Engineer: The target is a rhodanese domain-containing protein from Campylobacterota, with this sequence: MKKTILALLLLGTSLFADLKQAWATPEFMEKNPNINIIDIRTPGEWRETGIVKDSVPIMFFNEQGRYDIPQFIAALDKVVKKGEVFALICRTGSRTGEVSRFLAKDLGYNVIDLKGGIMNMMHMGYKPVKYLK

The starting design is a 65-residue minibinder: QPLPIPDVVREFLRDKHATGLSIRALVRRYRRRLPPEQFRRMLAILRRARDVFARLDGGRPPPDW

Modelled complex:
């Protein structure tokens, strides 16, 4: 009995390191209507395509590929609470793959990486809302 | 009991944003305040983040990393 409990505890130690992934689809949004979705693209990209309805635009990489992790975390923490499950989206999933891994594995966030990004959403017929700011 | 390493790193990042100190100056302050093991782990995460993100899309880390 004690040895069985020890084995279960060792398996549980990886739970916080697990990054969740899901395809960026209209169905995902319908099944998760209250999830915070963080759009980490650039302002130019938000203006060009629009954004997923009710998503929160917080840029990670600017147009020159530069980033400011302290600034990004400060903005993120104003939107998501400790322990809250939220999702990240970018254009195709490339940027969110690395950013979500860092957020989950190194910083302990409960984050879902939306694979395929907003491009997959639009290819499936989704119409983003206009970004006018 | 010491804070989990993710919480330590998040505190560091919040302090960096709030104070505007250089990474180097803030690292020196944390070196004095943290147990050596926690400090080493915090630095490892910060360095890994710098290296990973510096390679994405050809980006450069901020000058004070």
């Amino acid at each position: 009995m004690k040895k069985t409990i020890l084995a279960l505890l060792l398996l549980g130690t990886s739970l916080f390191a697990d990054l969740k992934q899901a395809w960026a689809t209209p169905e995902f949004m319908e099944k998760n209507p209250n999830i915070n979705i963080i759009d980490i693209r650039t302002p130019g990209e938000w203006r060009e395509t629009g954004i997923v309805k009710d998503s929160v635009p917080i840029m990670f990489f600017n147009e020159q590929g530069r980033y400011d992790i302290p600034q990004f975390i400060a903005a993120l923490d104003k939107v998501v609470k400790k322990g809250e499950v939220f999702a990240l989206i970018c254009r195709t999933g490339s940027r969110t793959g690395e950013v979500s891994r860092f957020l989950a594995k190194d910083l302990g966030y409960n984050v879902i990486d939306l694979k395929g990004g907003i491009m997959n959403m639009m290819h499936m017929g989704y119409k983003p809302v206009k970004y006018l700011k | 009991q010491p804070l989990p390493i993710p919480d330590v790193v998040r505190e560091f990042l919040r302090d960096k944003h709030a104070t505007g100190l250089s990474i180097r100056a803030l690292v020196r302050r944390y070196r004095r305040r943290l147990p050596p093991e926690q400090f080493r782990r915090m630095l490892a995460i910060l360095r890994r983040a710098r290296d990973v993100f510096a390679r994405l899309d050809g980006g450069r880390p901020p000058p004070d990393w």

Where does it sit on the target?

Analyst: The structures are models, and any verdict that a mutation strengthens, weakens or maintains binding is computed rather than measured. Binder helix 1 lies against target Ile69, Pro70 and Leu107. Helix 3 sets Phe53 into a largely aromatic target pocket and pairs Arg48 with target Asp106. The binder's C-terminal loop runs beside the target loop containing Arg66 and Tyr67.

Engineer: The first trial is R10E. In helix 1, Arg10 touches target Leu107 and Tyr109 and hydrogen-bonds to the Leu107 backbone. What happens?

Analyst: Predicted affinity is much lower. Glu10 forms a salt bridge with target Lys82 and a hydrogen bond with Tyr109, but sits near target Asp77. Repulsion between the two acids probably outweighs the new bonds.

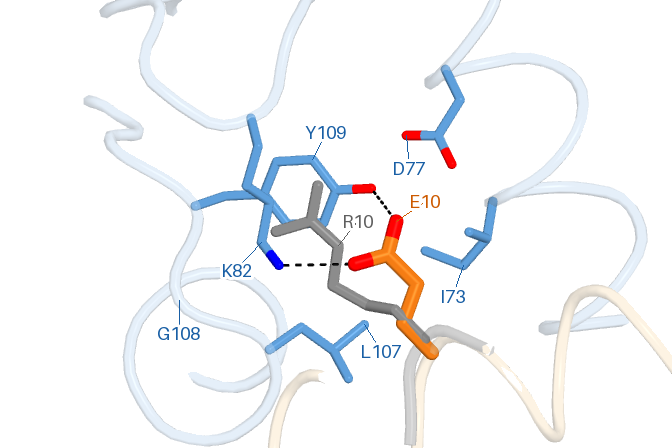
R10E near target Asp77, Lys82 and Tyr109, with the old side chain gray, the new one orange and target residues blue. In every panel, a dashed line is a polar contact in that particular model; the text follows the consensus of the predictions, so the two can differ.

Engineer: What about D57L+P62S? Asp57 in helix 3 only grazes target Phe61 and Arg95, and Pro62 in the loop hardly reaches target Tyr67.

Analyst: The pair comes out ahead in the prediction and becomes the best design so far. Leu57 rests against target Arg95, while Ser62 meets target Asp68 and makes a backbone-to-backbone hydrogen bond with Tyr67. Either added packing or closer loop pairing could be responsible.

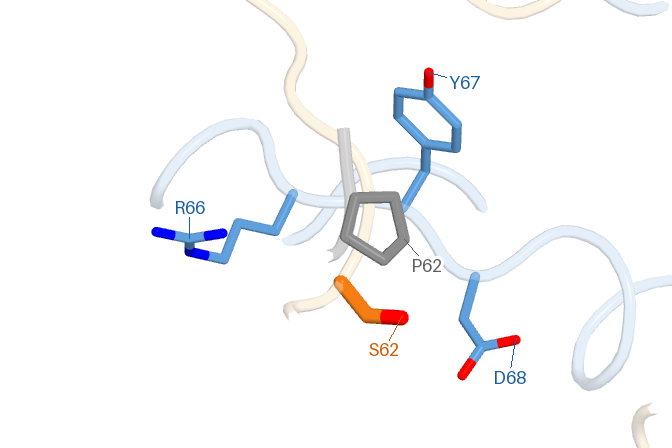
P62S beside target Arg66, Tyr67 and Asp68.

Engineer: On that design, how does F53Q+P63I fare? Phe53 contacts target Phe60, Phe61, Tyr67, Ile69, Glu98, Val99 and Phe102, while loop residue Pro63 brushes target Arg66.

Analyst: It is a large predicted loss. Gln53 keeps only target Tyr67, and Ile63 reaches target Pro70. Losing the ring from the pocket is the likely cause, though the two mutations are not separated.

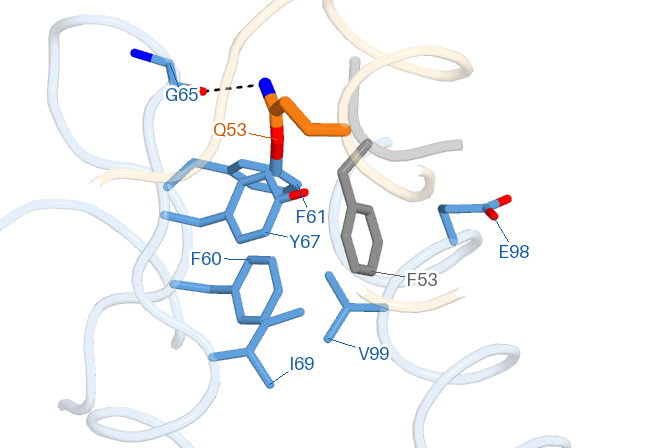
F53Q among target Phe60, Phe61, Tyr67 and Ile69.

Engineer: And R10N? Arg10 now also has a salt bridge to target Asp77 and a hydrogen bond to Tyr109.

Analyst: It is predicted to be neutral, so arginine stays. Asn10 retains only the packing and backbone hydrogen bond with target Leu107, which suggests that the salt bridge is dispensable.

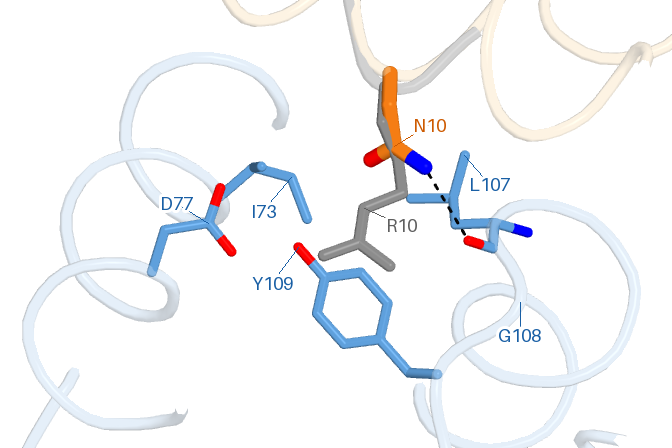
R10N near target Asp77, Leu107 and Tyr109.

Engineer: What does F53V do, replacing the ring that spans the target pocket from Phe60 to Phe102?

Analyst: It comes out far behind in the prediction. Val53 touches target Phe60, Phe61 and Tyr67 but loses Ile69, Glu98, Val99 and Phe102. Valine is hydrophobic, yet apparently too short to fill the space.

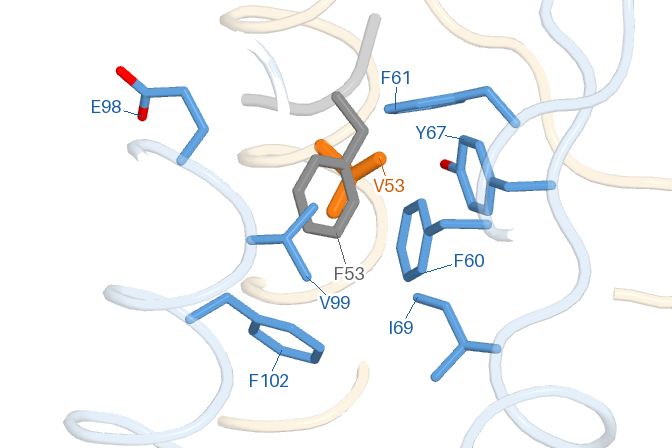
F53V among target Phe60, Phe61, Tyr67 and Phe102.

Engineer: How about L56V in helix 3? Leu56 lies against target Phe61, Arg95 and Glu98.

Analyst: Predicted affinity is higher, and the mutation is kept. Val56 touches only target Glu98, and binder Ser62 loses its contact with target Asp68. The contacts do not explain this gain.

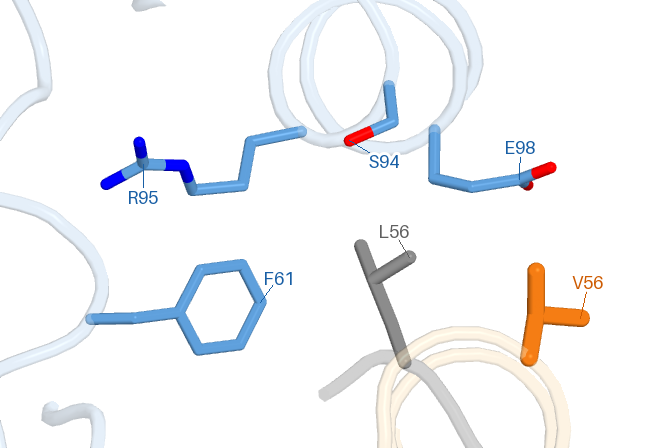
L56V beside target Phe61, Arg95 and Glu98.

Engineer: Next is L13K, in helix 1, where Leu13 nestles among target Ile69, Pro70 and Leu107.

Analyst: That is predicted to be strongly deleterious. The model cannot place the binder reliably, so there are no new contacts to read. Plausibly, this nonpolar patch cannot compensate for burying a charge.

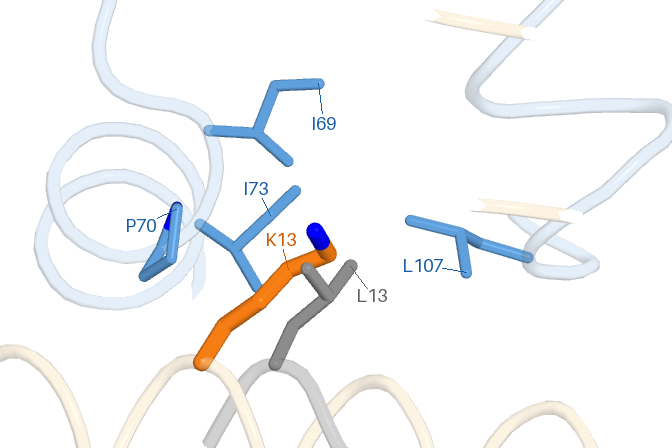
L13K with target Ile69, Pro70, Ile73 and Leu107.

Engineer: Further along that helix, Lys16 leans on target Pro70. What comes of K16F?

Analyst: A large predicted loss. Phe16 still touches Pro70, and the binder gains some contacts with the target loop, but binder Pro6, Arg10 and Trp65 lose target Asp106, Asp77 and Tyr67, respectively. No clear cause emerges from these scattered changes.

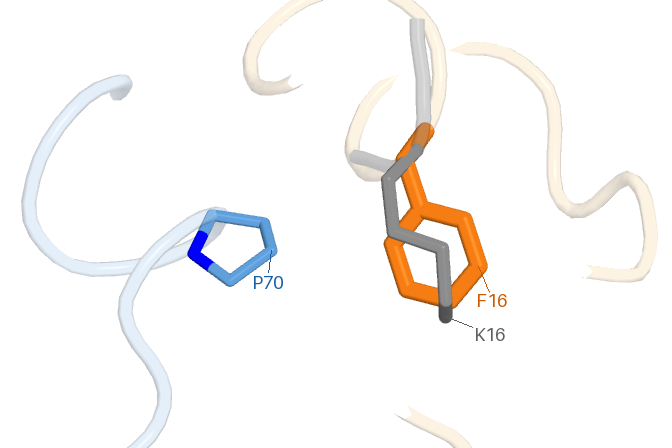
K16F beside target Pro70.

Engineer: What of R10Y+R50Y? Arg10 engages target Asp77, Leu107 and Tyr109, while Arg50 in helix 3 just skims target Tyr67.

Analyst: Predicted affinity is about the same, and neither is kept. Tyr10 contacts target Ile73, Asp77, Lys82 and Tyr109, hydrogen-bonding to Asp77, and Tyr50 rests on target Tyr67. Contacts lost by binder Pro6 and Trp65 may offset these additions.

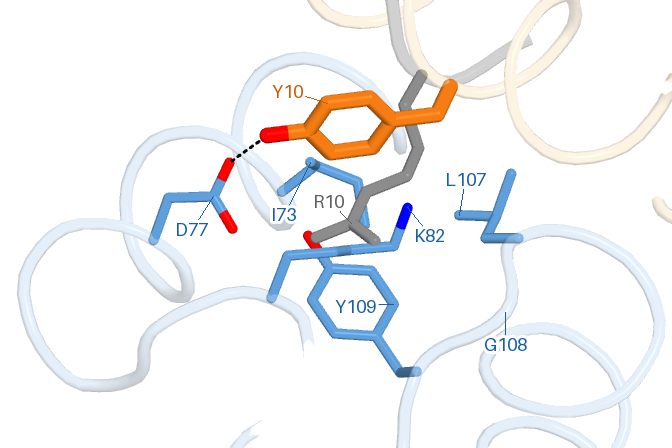
R10Y among target Ile73, Asp77, Lys82 and Tyr109.

Engineer: Val9 in helix 1 touches target Leu107. How does V9F do?

Analyst: It falls far behind in the prediction. Phe9 reaches target Phe102 as well as Leu107, but binder Pro6 loses target Asp106 and binder Trp65 loses target Tyr67. The bulkier ring may disturb how the helix sits.

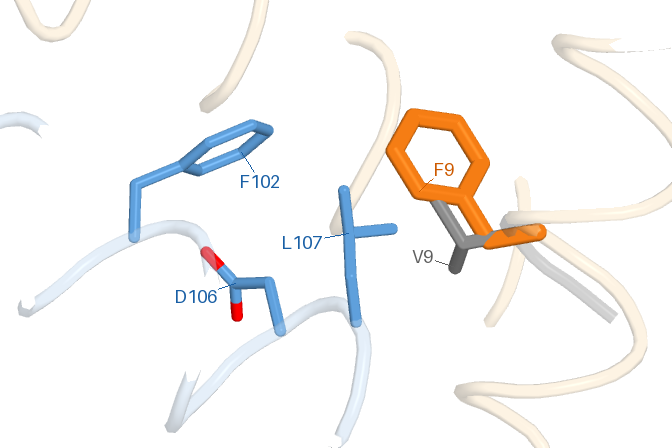
V9F near target Phe102, Asp106 and Leu107.

Engineer: And S62K? In the loop, Ser62 pairs its backbone with that of target Tyr67.

Analyst: Predicted affinity is far lower. Lys62 finds no lasting contact, the binder shifts, and its Arg60 loses a backbone hydrogen bond to target Gly65. The side chain probably influences whether the loop can adopt the shape needed for pairing.

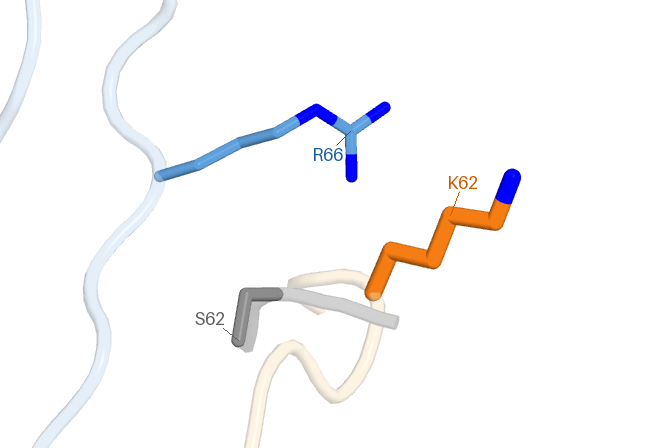
S62K near target Arg66, with the old binder laid onto the new pose.

Engineer: What happens with V9I+F53Y? Val9 sits against target Leu107, and Phe53 occupies the aromatic pocket.

Analyst: Together they are predicted to be strongly deleterious. Both keep their packing partners, and Tyr53 adds a hydrogen bond to the backbone of target Glu98. Burying the hydroxyl or enlarging position 9 could be costly, but this trial cannot distinguish them.

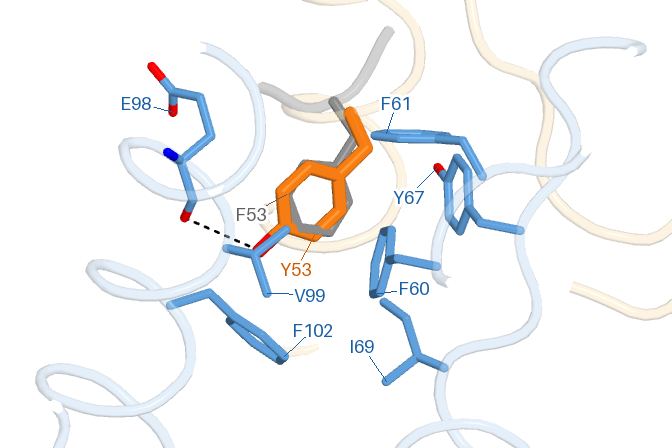
F53Y among target Phe60, Tyr67, Glu98 and Phe102.

Engineer: And F53W alone, in the same pocket?

Analyst: It brings a large predicted loss. Trp53 touches the same target residues as phenylalanine, while binder Pro6 and Trp65 each lose a contact. The larger ring probably fits less well, so the pocket seems selective for size and shape.

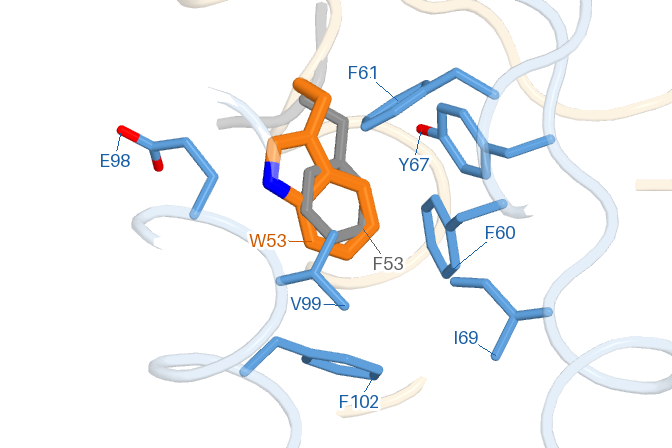
F53W among target Phe60, Phe61, Val99 and Phe102.

Engineer: Its neighbor Ala54 has no consistent contact with the target. What does A54T do?

Analyst: It is predicted to be beneficial and joins the best design so far. Thr54 hydrogen-bonds to target Tyr67, as does the backbone of binder Arg50, and binder Arg60 and Ser62 settle against target Arg66 and Asp68. A few other contacts lapse, but a firmer hold on the target loop may outweigh them.

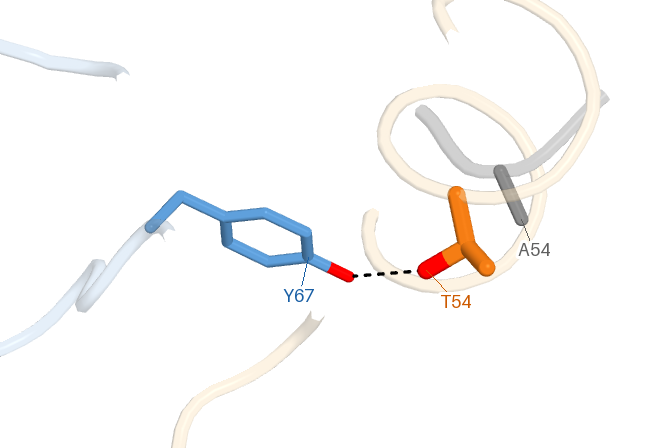
A54T beside target Tyr67.

Engineer: How about R60P in the loop? Arg60 hydrogen-bonds to the backbones of target Gln64, Gly65 and Tyr67, and lies against Arg66 despite their like charges.

Analyst: Predicted affinity is lower. Pro60 keeps only the packing with target Arg66. Proline has no backbone NH to donate, and the lost hydrogen bonds likely cost more than removing the repulsion saves.

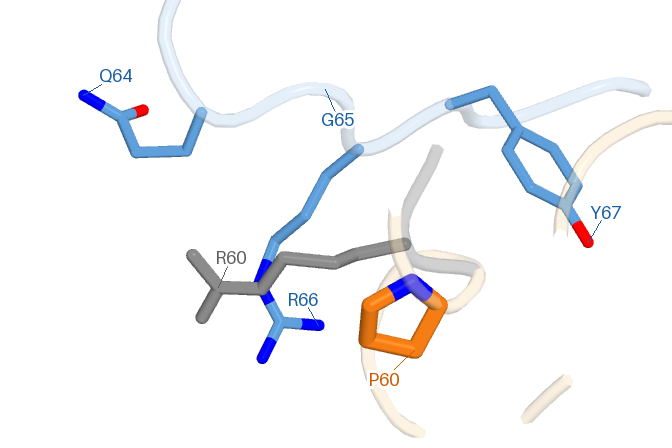
R60P beside target Gln64, Gly65, Arg66 and Tyr67.

Engineer: In helix 3, Val52 rests on target Glu98. What about V52G?

Analyst: It comes out behind in the prediction. Gly52 scarcely reaches Glu98, and glycine's flexibility may also weaken the helix next to binder Phe53.

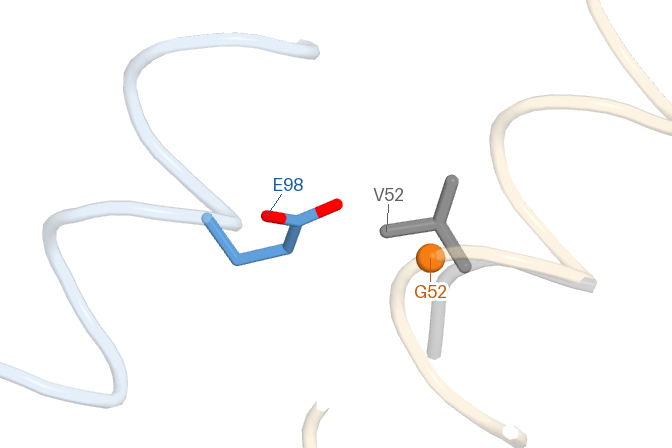
V52G beside target Glu98.

Engineer: Which design is best overall?

Analyst: The one carrying A54T+L56V+D57L+P62S. Its predicted affinity is much higher than the starting design's, and its interface is modelled with confidence: QPLPIPDVVREFLRDKHATGLSIRALVRRYRRRLPPEQFRRMLAILRRARDVFTRVLGGRPSPDW

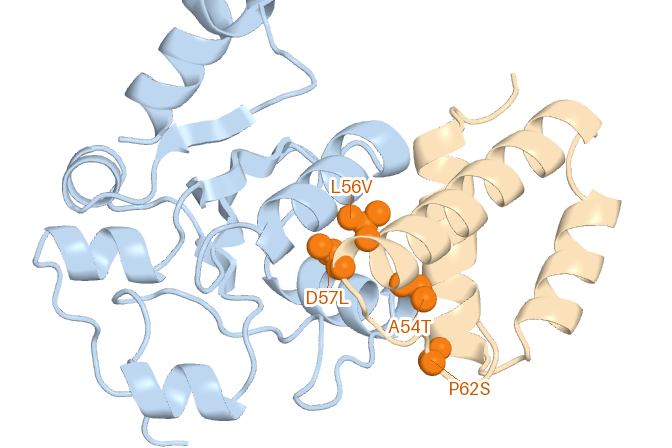
The final complex, with the target pale blue, the binder pale orange and side chains that differ from the start as orange spheres.

Engineer: So what does this target want from a binder?

Analyst: The predictions favor phenylalanine at binder position 53, filling the aromatic pocket. Valine and tryptophan fall far behind, as do the pairs containing glutamine or tyrosine. Around it they favor valine at 52 and 56, and threonine at 54 to bond with target Tyr67. Leu57 and Ser62 are favored as a pair, with binder Arg60 and Ser62 running backbone to backbone along the target loop.

On helix 1, they favor a compact Val9, a nonpolar Leu13 and lysine over phenylalanine at 16. Position 10 accepts arginine, asparagine or, alongside R50Y, tyrosine, but disfavors an acid near target Asp77. They also argue against lysine at 13 or 62, glycine at 52 and proline at 60.